A helical minibinder for a Legionellaceae aromatic compounds catabolism protein

The target was an aromatic compounds catabolism protein from Legionellaceae: MTLFKRFKYFLWYFGTFQVPLIGHLRPKLLVLNDDQIVMKIPLRRRSRNHLNSMYFGALAVGADVAGGLHAFYYANKEKLNLSLVFKSFHAEFLRRPESDVFFVCDSGKEVRAALFESKESGERVNKKVAIDAFVNYPEKPEKIAEFILELSVRVK

The starting binder was a chain of 65 residues with three helices: EDELYAYAKHKLKKEVRFFNENFPNLSDKEFVEIMRKGLEFLKENGDYEGIDYELAADVEEDLEQ

The two are predicted to dock like this:
Amino acid sequence: MTLFKRFKYFLWYFGTFQVPLIGHLRPKLLVLNDDQIVMKIPLRRRSRNHLNSMYFGALAVGADVAGGLHAFYYANKEKLNLSLVFKSFHAEFLRRPESDVFFVCDSGKEVRAALFESKESGERVNKKVAIDAFVNYPEKPEKIAEFILELSVRVK
Amino acid sequence: EDELYAYAKHKLKKEVRFFNENFPNLSDKEFVEIMRKGLEFLKENGDYEGIDYELAADVEEDLEQ
């Protein structure tokens, strides 16, 4: 089974049985490799605000998942015992999204480096990763939000 | 409501905890079996909105491997 398929299953299971708020939004994993994650949250009644745009809480969930998934990806790939918490979260909302939103995080290698730094030192390592959110991705991407998620990782 | 249903919910919670604690070290077979059990739980309790049918088809295919 590919790591992409494993994490497609993981996302469904996690959102269905562990964090129902995530599962309620019906996230779809589109890209997962060593460098990049792309995830979609569809604009539906369940994710929409009173102005027919995606609710900012749904955007925060999308950024949360997209920003954190590489930690689990590399923990699985490298057989590491990971402790992950989020230390800080910053958001800039640029435009109201009126269609499906795509969350892109290109920080895979930086996350991997943080995990191995923690493993070698035995200490908790903090790492800020950037997530960009787009509509009409990838054909005519328009950025609608930017996020910084600070991961705090410890490898045992 | 009844003891059978309460027992089923309790049993699933243990499976979820096992998944959480062992995720990086699960074999593909163990992983797929956990997905199958999750799908069966939804079906048995009539939670058809929770079922991802494309994923369910993938899980059935993987079980044949």

The site lay mostly along the target's helical N-terminal region. There the target displayed an aromatic surface, including Y9, F10, W12, Y13 and F17, with the positively charged K5 and R6 at one end. The binder's first helix ran from target F17 toward N76, its second covered the stretch from M1 to F17, and its third lay against K5, Y9 and W12.

All structures and binding effects here were estimated by computation and would need experiments to confirm them. Each round edited the current lead, meaning the best design up to that point.

Round 1. The edit was N to F at position 20, in the first helix, where the asparagine had made a hydrogen bond to target Q18. It was predicted to strengthen binding, and the variant became the current lead. The phenylalanine lay against target F10, Y13, F14 and Q18, while binder V16 gained contact with target F17, and binder P24 with target A75 and N76. Burying a nonpolar side chain among those rings was probably worth more than the lost hydrogen bond.

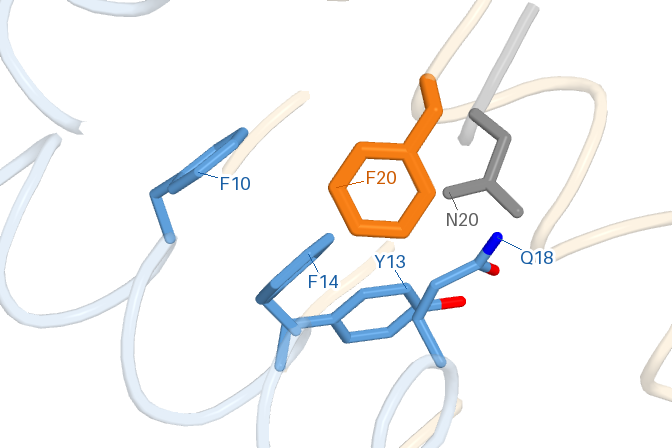
N to F at binder position 20, with the old side chain in gray, the new one in orange, and target F10, Y13, F14 and Q18 in blue. Only one of the repeated predictions is pictured each time, with dashes for its possible hydrogen bonds; the description keeps to bonds found in a majority of the models.

Round 2. Next came P to K at position 24, at the end of the first helix. The proline had rested on target A75, N76 and K79, with its backbone hydrogen bonded to K79. The prediction was essentially unchanged, so the proline stayed. Lysine kept the contacts with N76 and K79, left A75 and added a hydrogen bond to target N81, which may have been an even trade.

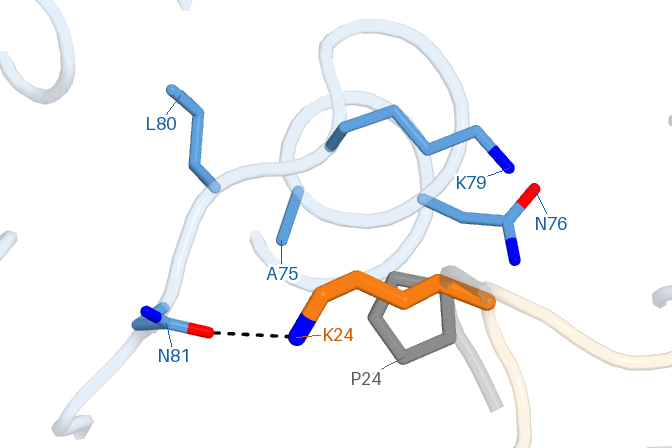
P to K at binder position 24, with target A75, N76, K79, L80 and N81.

Round 3. This round tried L to F at position 12, where the leucine had reached from the first helix to target F17. The variant came out ahead in the prediction and was carried forward. The new side chain had the same partner, so the contacts alone did not explain the gain, although a broad ring may cover F17 more fully than leucine does.

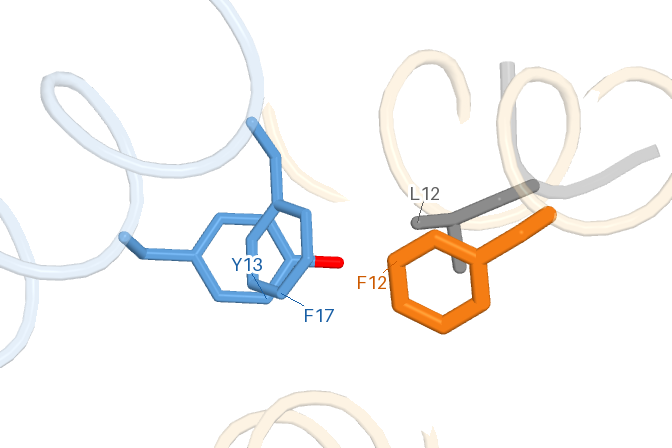
L to F at binder position 12, with target Y13 and F17.

Round 4. Farther along that helix, the edit was F to W at position 23. The phenylalanine had touched target F10, F72 and N76, and its backbone had formed a hydrogen bond with N76. Tryptophan was predicted to be tolerated, with no advantage, and was not kept. It reached target F7 as well but lost the hydrogen bond, and the two effects perhaps cancelled.

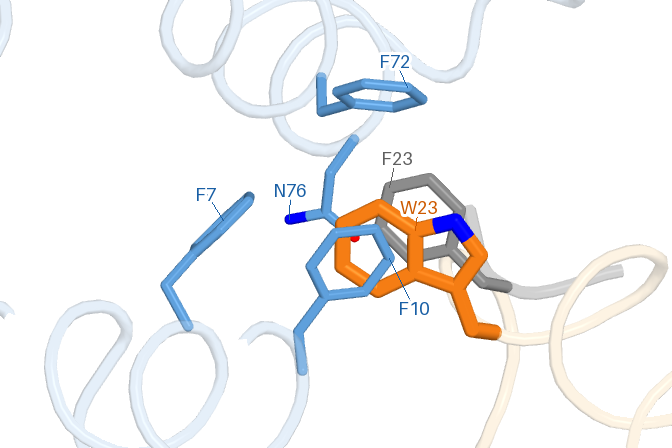
F to W at binder position 23, with target F7, F10, F72 and N76.

Round 5. The edit F to M at position 20 replaced the ring that lay among target F10, Y13, F14 and Q18. The variant scored about level with the current lead, which stayed in place. Methionine touched only F10 and F14. This suggested that nonpolar bulk against those residues mattered more than an aromatic ring as such.

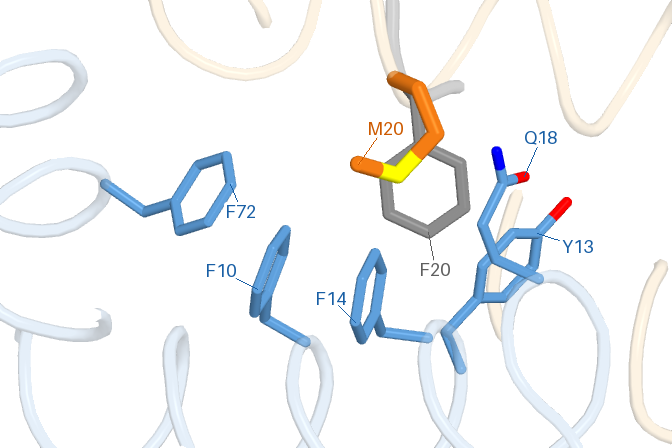
F to M at binder position 20, with target F10, Y13, F14, Q18 and F72.

Round 6. Three edits came together: F to Y at position 20, L to E at position 26, and L to R at position 42. Binder F20 had contacted target F10, Y13, F14 and Q18, and L26, in the first loop, had made a backbone hydrogen bond to target R6. Binder L42, in the second helix, had sat against target W12, T16 and F17. The set was predicted to be severely damaging and was dropped. The binder could no longer be placed reliably, leaving no new contacts to interpret. Putting a charged arginine on a largely nonpolar patch was a plausible cause, but no edit was isolated.

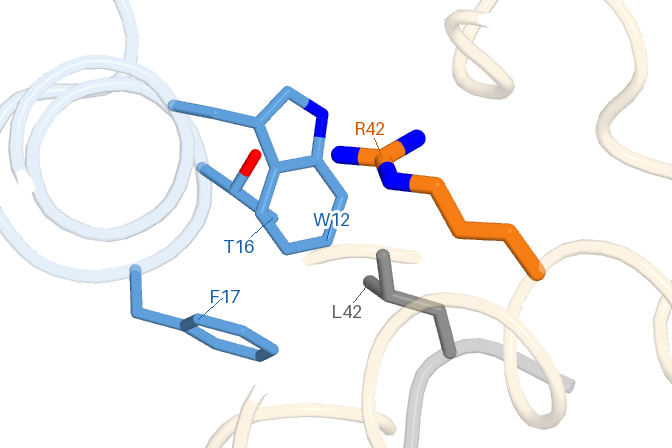
L to R at binder position 42, with target W12, T16 and F17.

Round 7. In the second helix, F to L at position 41 changed another residue that leaned on target F17. This was computed to be unfavorable, and the phenylalanine was retained. Leucine only grazed F17, probably because it lacked the reach of the ring.

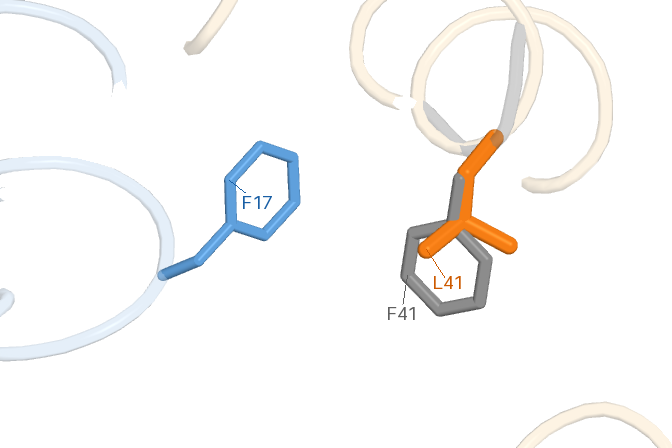
F to L at binder position 41, with target F17.

Round 8. This round combined F to M at position 19, L to A at position 26, and F to A at position 31. Binder F19, in the first helix, had touched target F10 and Y13, and binder F31, in the second, had covered target M1, R6 and Y9. Between them, the backbone of L26 had bonded to target R6. The variant came out far behind in the prediction and was discarded. The loop's hydrogen bond survived, but the methionine merely brushed Y13, and the alanine at 31 reached only R6. Contacts shifted elsewhere too, with binder V16 leaving target F17 and binder E54 gaining a salt bridge to target K28. Removing both rings likely hollowed out the interface, though the cost of each edit remained unknown.

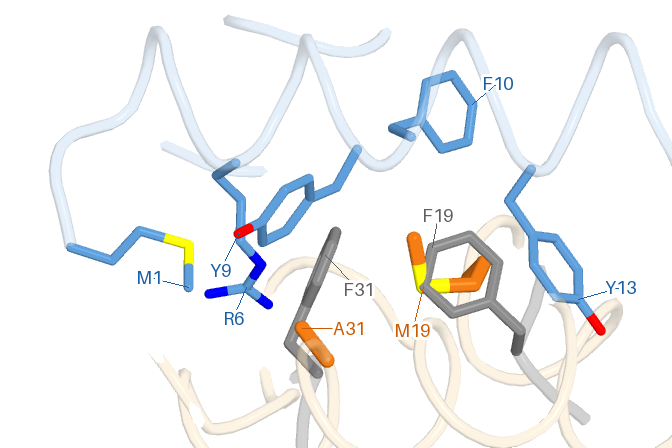
F to A at binder position 31 and F to M at position 19, with target M1, R6, Y9, F10 and Y13.

Round 9. Near the start of the second helix came D to V at position 28. The aspartate had formed a salt bridge with target R6, touched target M1 and hydrogen bonded to its backbone. The edit was predicted to weaken binding greatly, so the current lead stood. No dependable bound arrangement emerged. Valine's side chain can form neither a salt bridge nor a hydrogen bond, which suggested that these polar links anchored this end of the interface.

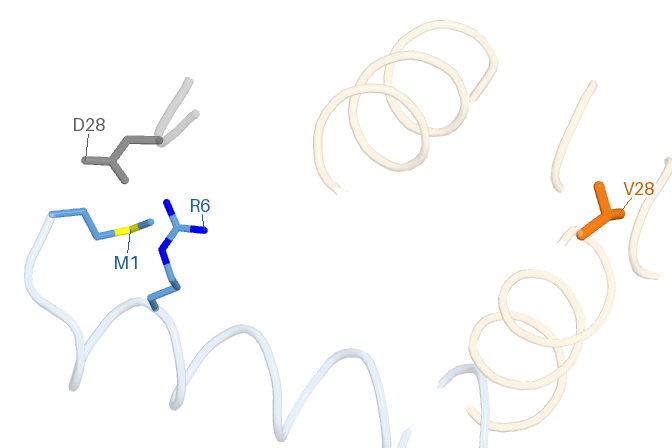
D to V at binder position 28, with the variant laid onto the earlier design's pose beside target M1 and R6.

Round 10. The edit was L to I at position 42, where the leucine had met target W12, T16 and F17. The variant scored below the current lead and was set aside. Isoleucine touched the same residues, so the contacts offered no explanation. Its branch sits closer to the backbone, which may have suited the helix or the local fit less well.

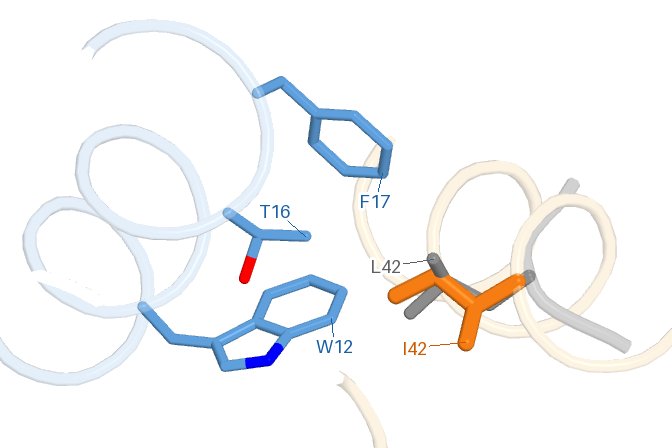
L to I at binder position 42, with target W12, T16 and F17.

Round 11. The edits were D to A at position 28, L to I at position 42, and D to M at position 58. Binder D28 had engaged target M1 and R6, and binder L42 had contacted target W12, T16 and F17. In the third helix, D58 had lain against target K5 and Y9, with a backbone hydrogen bond to Y9. The combination was computed to be highly unfavorable and was not kept. Its placement on the target was too uncertain to read. Positions 28 and 42 had each been sensitive alone, so they could plausibly account for the loss, leaving the methionine's effect unresolved.

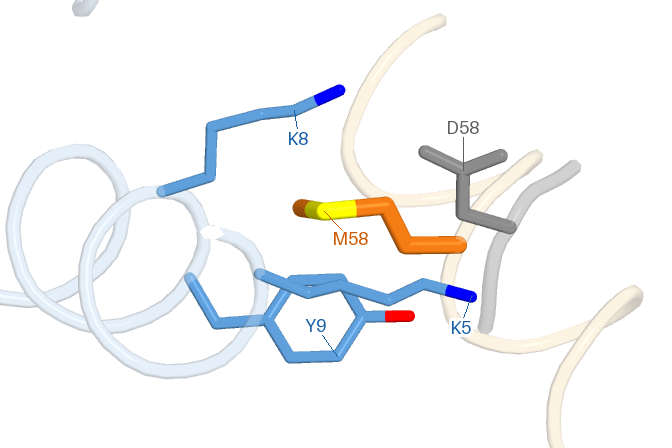
D to M at binder position 58, with the variant laid onto the earlier design's pose beside target K5, K8 and Y9.

Round 12. In the third helix, L to R at position 55 replaced a leucine that had rested on target Y9 and W12. It was predicted to weaken binding, and the leucine stayed. Arginine still touched W12, but it lost Y9 and brought its positive charge close to target R26. Repulsion and poorer nonpolar packing probably both contributed.

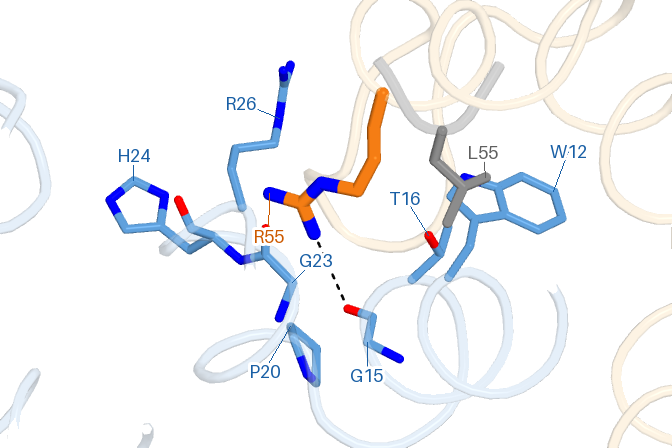
L to R at binder position 55, with the old binder laid onto the new pose and target residues including W12, T16, P20 and R26.

Round 13. Back in the first helix, the edit was E to A at position 15, where the glutamate had only skimmed target Y13. Predicted binding hardly moved, and the current lead was unchanged. Alanine made similarly faint contact, as might be expected at the rim of an interface.

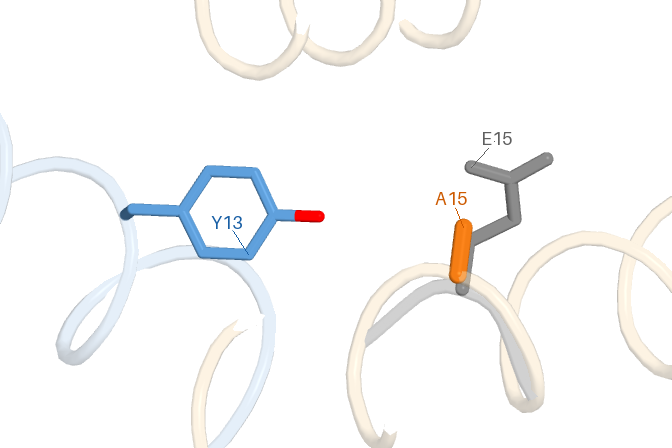
E to A at binder position 15, with target Y13.

Round 14. This round joined P to K at position 24, G to Y at position 50, and L to I at position 55. The proline had touched target A75 and N76, with a backbone hydrogen bond to K79. The glycine, in the second loop, had bonded through its backbone to target W12, and the leucine had contacted target Y9 and W12. Together the edits were predicted to be advantageous, and all three entered the current lead. The tyrosine kept the bond to W12, spread over target T16, P20 and G23, and hydrogen bonded to the backbone of P20. The lysine lay along target N76, K79 and L80 and added a hydrogen bond to N81, while the isoleucine picked up target K8. Elsewhere, binder E49 bonded to target H24 and binder E54 paired with target K8, although binder F41 left target F17. Since the lysine alone had been neutral earlier, the surface newly covered by tyrosine was an appealing explanation, but the gain could only be assigned to the set.

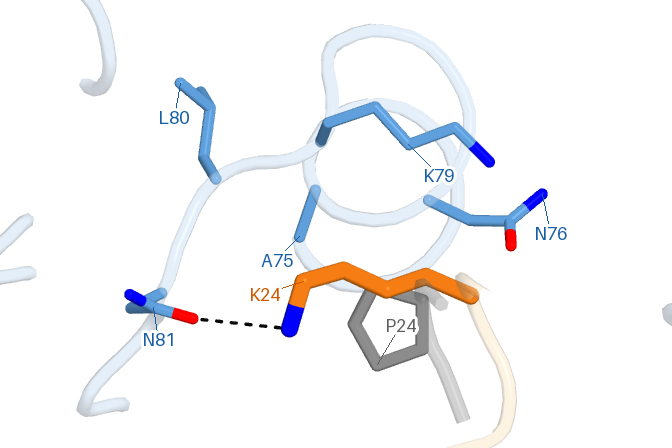
P to K at binder position 24, with target A75, N76, K79, L80 and N81.

Round 15. The edit E to D at position 15 shortened the first-helix glutamate that had scarcely met target Y13. The variant came out about even in the prediction and was not adopted. Aspartate was just as marginal a contact, again suggesting that this side chain contributed little.

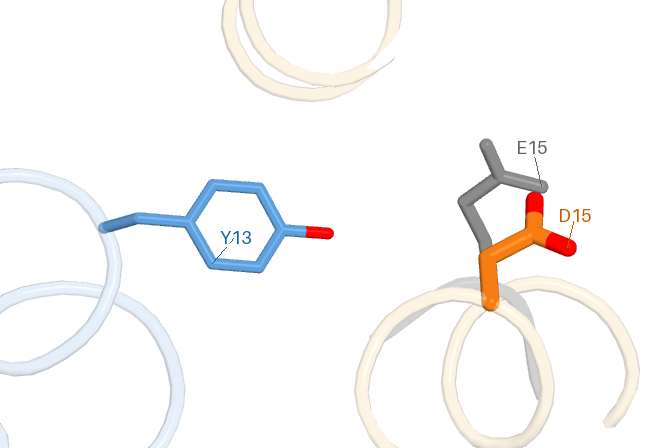
E to D at binder position 15, with target Y13.

Round 16. The edits were V to N at position 32, E to L at position 49, and Y to I at position 50. The valine, in the second helix, had touched target M1. In the second loop, the glutamate had made a hydrogen bond to target H24, a salt bridge to R46 and a backbone bond to R26, while the tyrosine had engaged target W12, T16, P20 and G23. The variant scored far below the current lead and was dropped. The asparagine barely reached target M1 and Y9, the leucine kept only the backbone bond, and the isoleucine just brushed R26. Binder L42 also lost target W12. A loosened loop was a likely cause, though the three edits could not be separated.

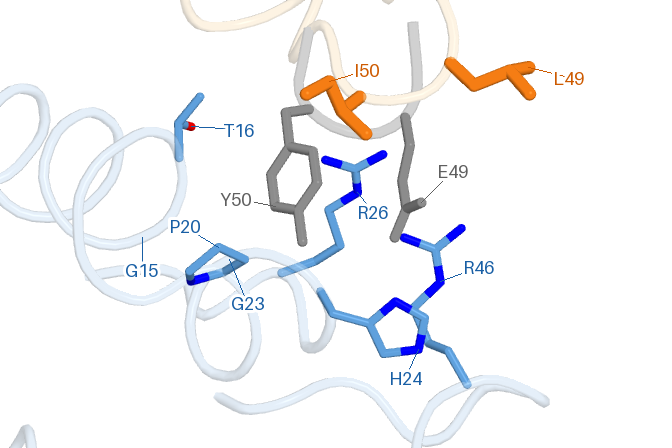
Y to I at binder position 50 and E to L at position 49, with target residues including T16, P20, G23, H24, R26 and R46.

The best design overall came from round 14: EDELYAYAKHKFKKEVRFFFENFKNLSDKEFVEIMRKGLEFLKENGDYEYIDYEIAADVEEDLEQ

It carried F12, F20, K24, Y50 and I55 as its changes from the start. It came out far ahead of the starting binder in the prediction, and its interface was modelled with confidence.

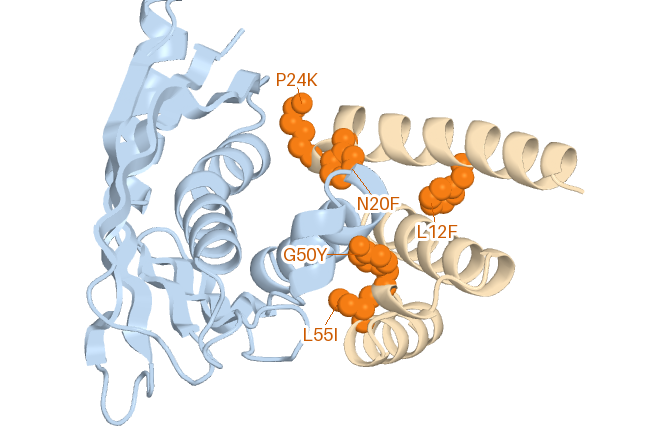
The whole final complex, with the target in pale blue, the binder in pale orange, and the side chains that differ from the start as orange spheres.

So what did this target want from a binder? Above all, the predictions favored large nonpolar side chains over its aromatic surface. That meant phenylalanine at binder position 12, phenylalanine or methionine at 20, and phenylalanine or tryptophan at 23. Leucine was preferred to isoleucine at 42, and phenylalanine to leucine at 41, at least while that residue reached target F17. The rings at binder positions 19, 31 and 50 also appeared valuable, although that evidence came only from combined edits.

Around this core, the predictions favored acidic residues facing the target's positive charges. The clearest case was binder D28 against target R6, while binder E49, E54, D58 and D62 formed modelled salt bridges that were not tested individually. Binder positions 15 and 24 accepted the alternatives tried. The changes to avoid, by these predictions, were removing the aspartate at 28, shrinking several aromatic contacts at once, and putting a positive charge at 55, or possibly at 42, where an aliphatic side chain lay against target W12.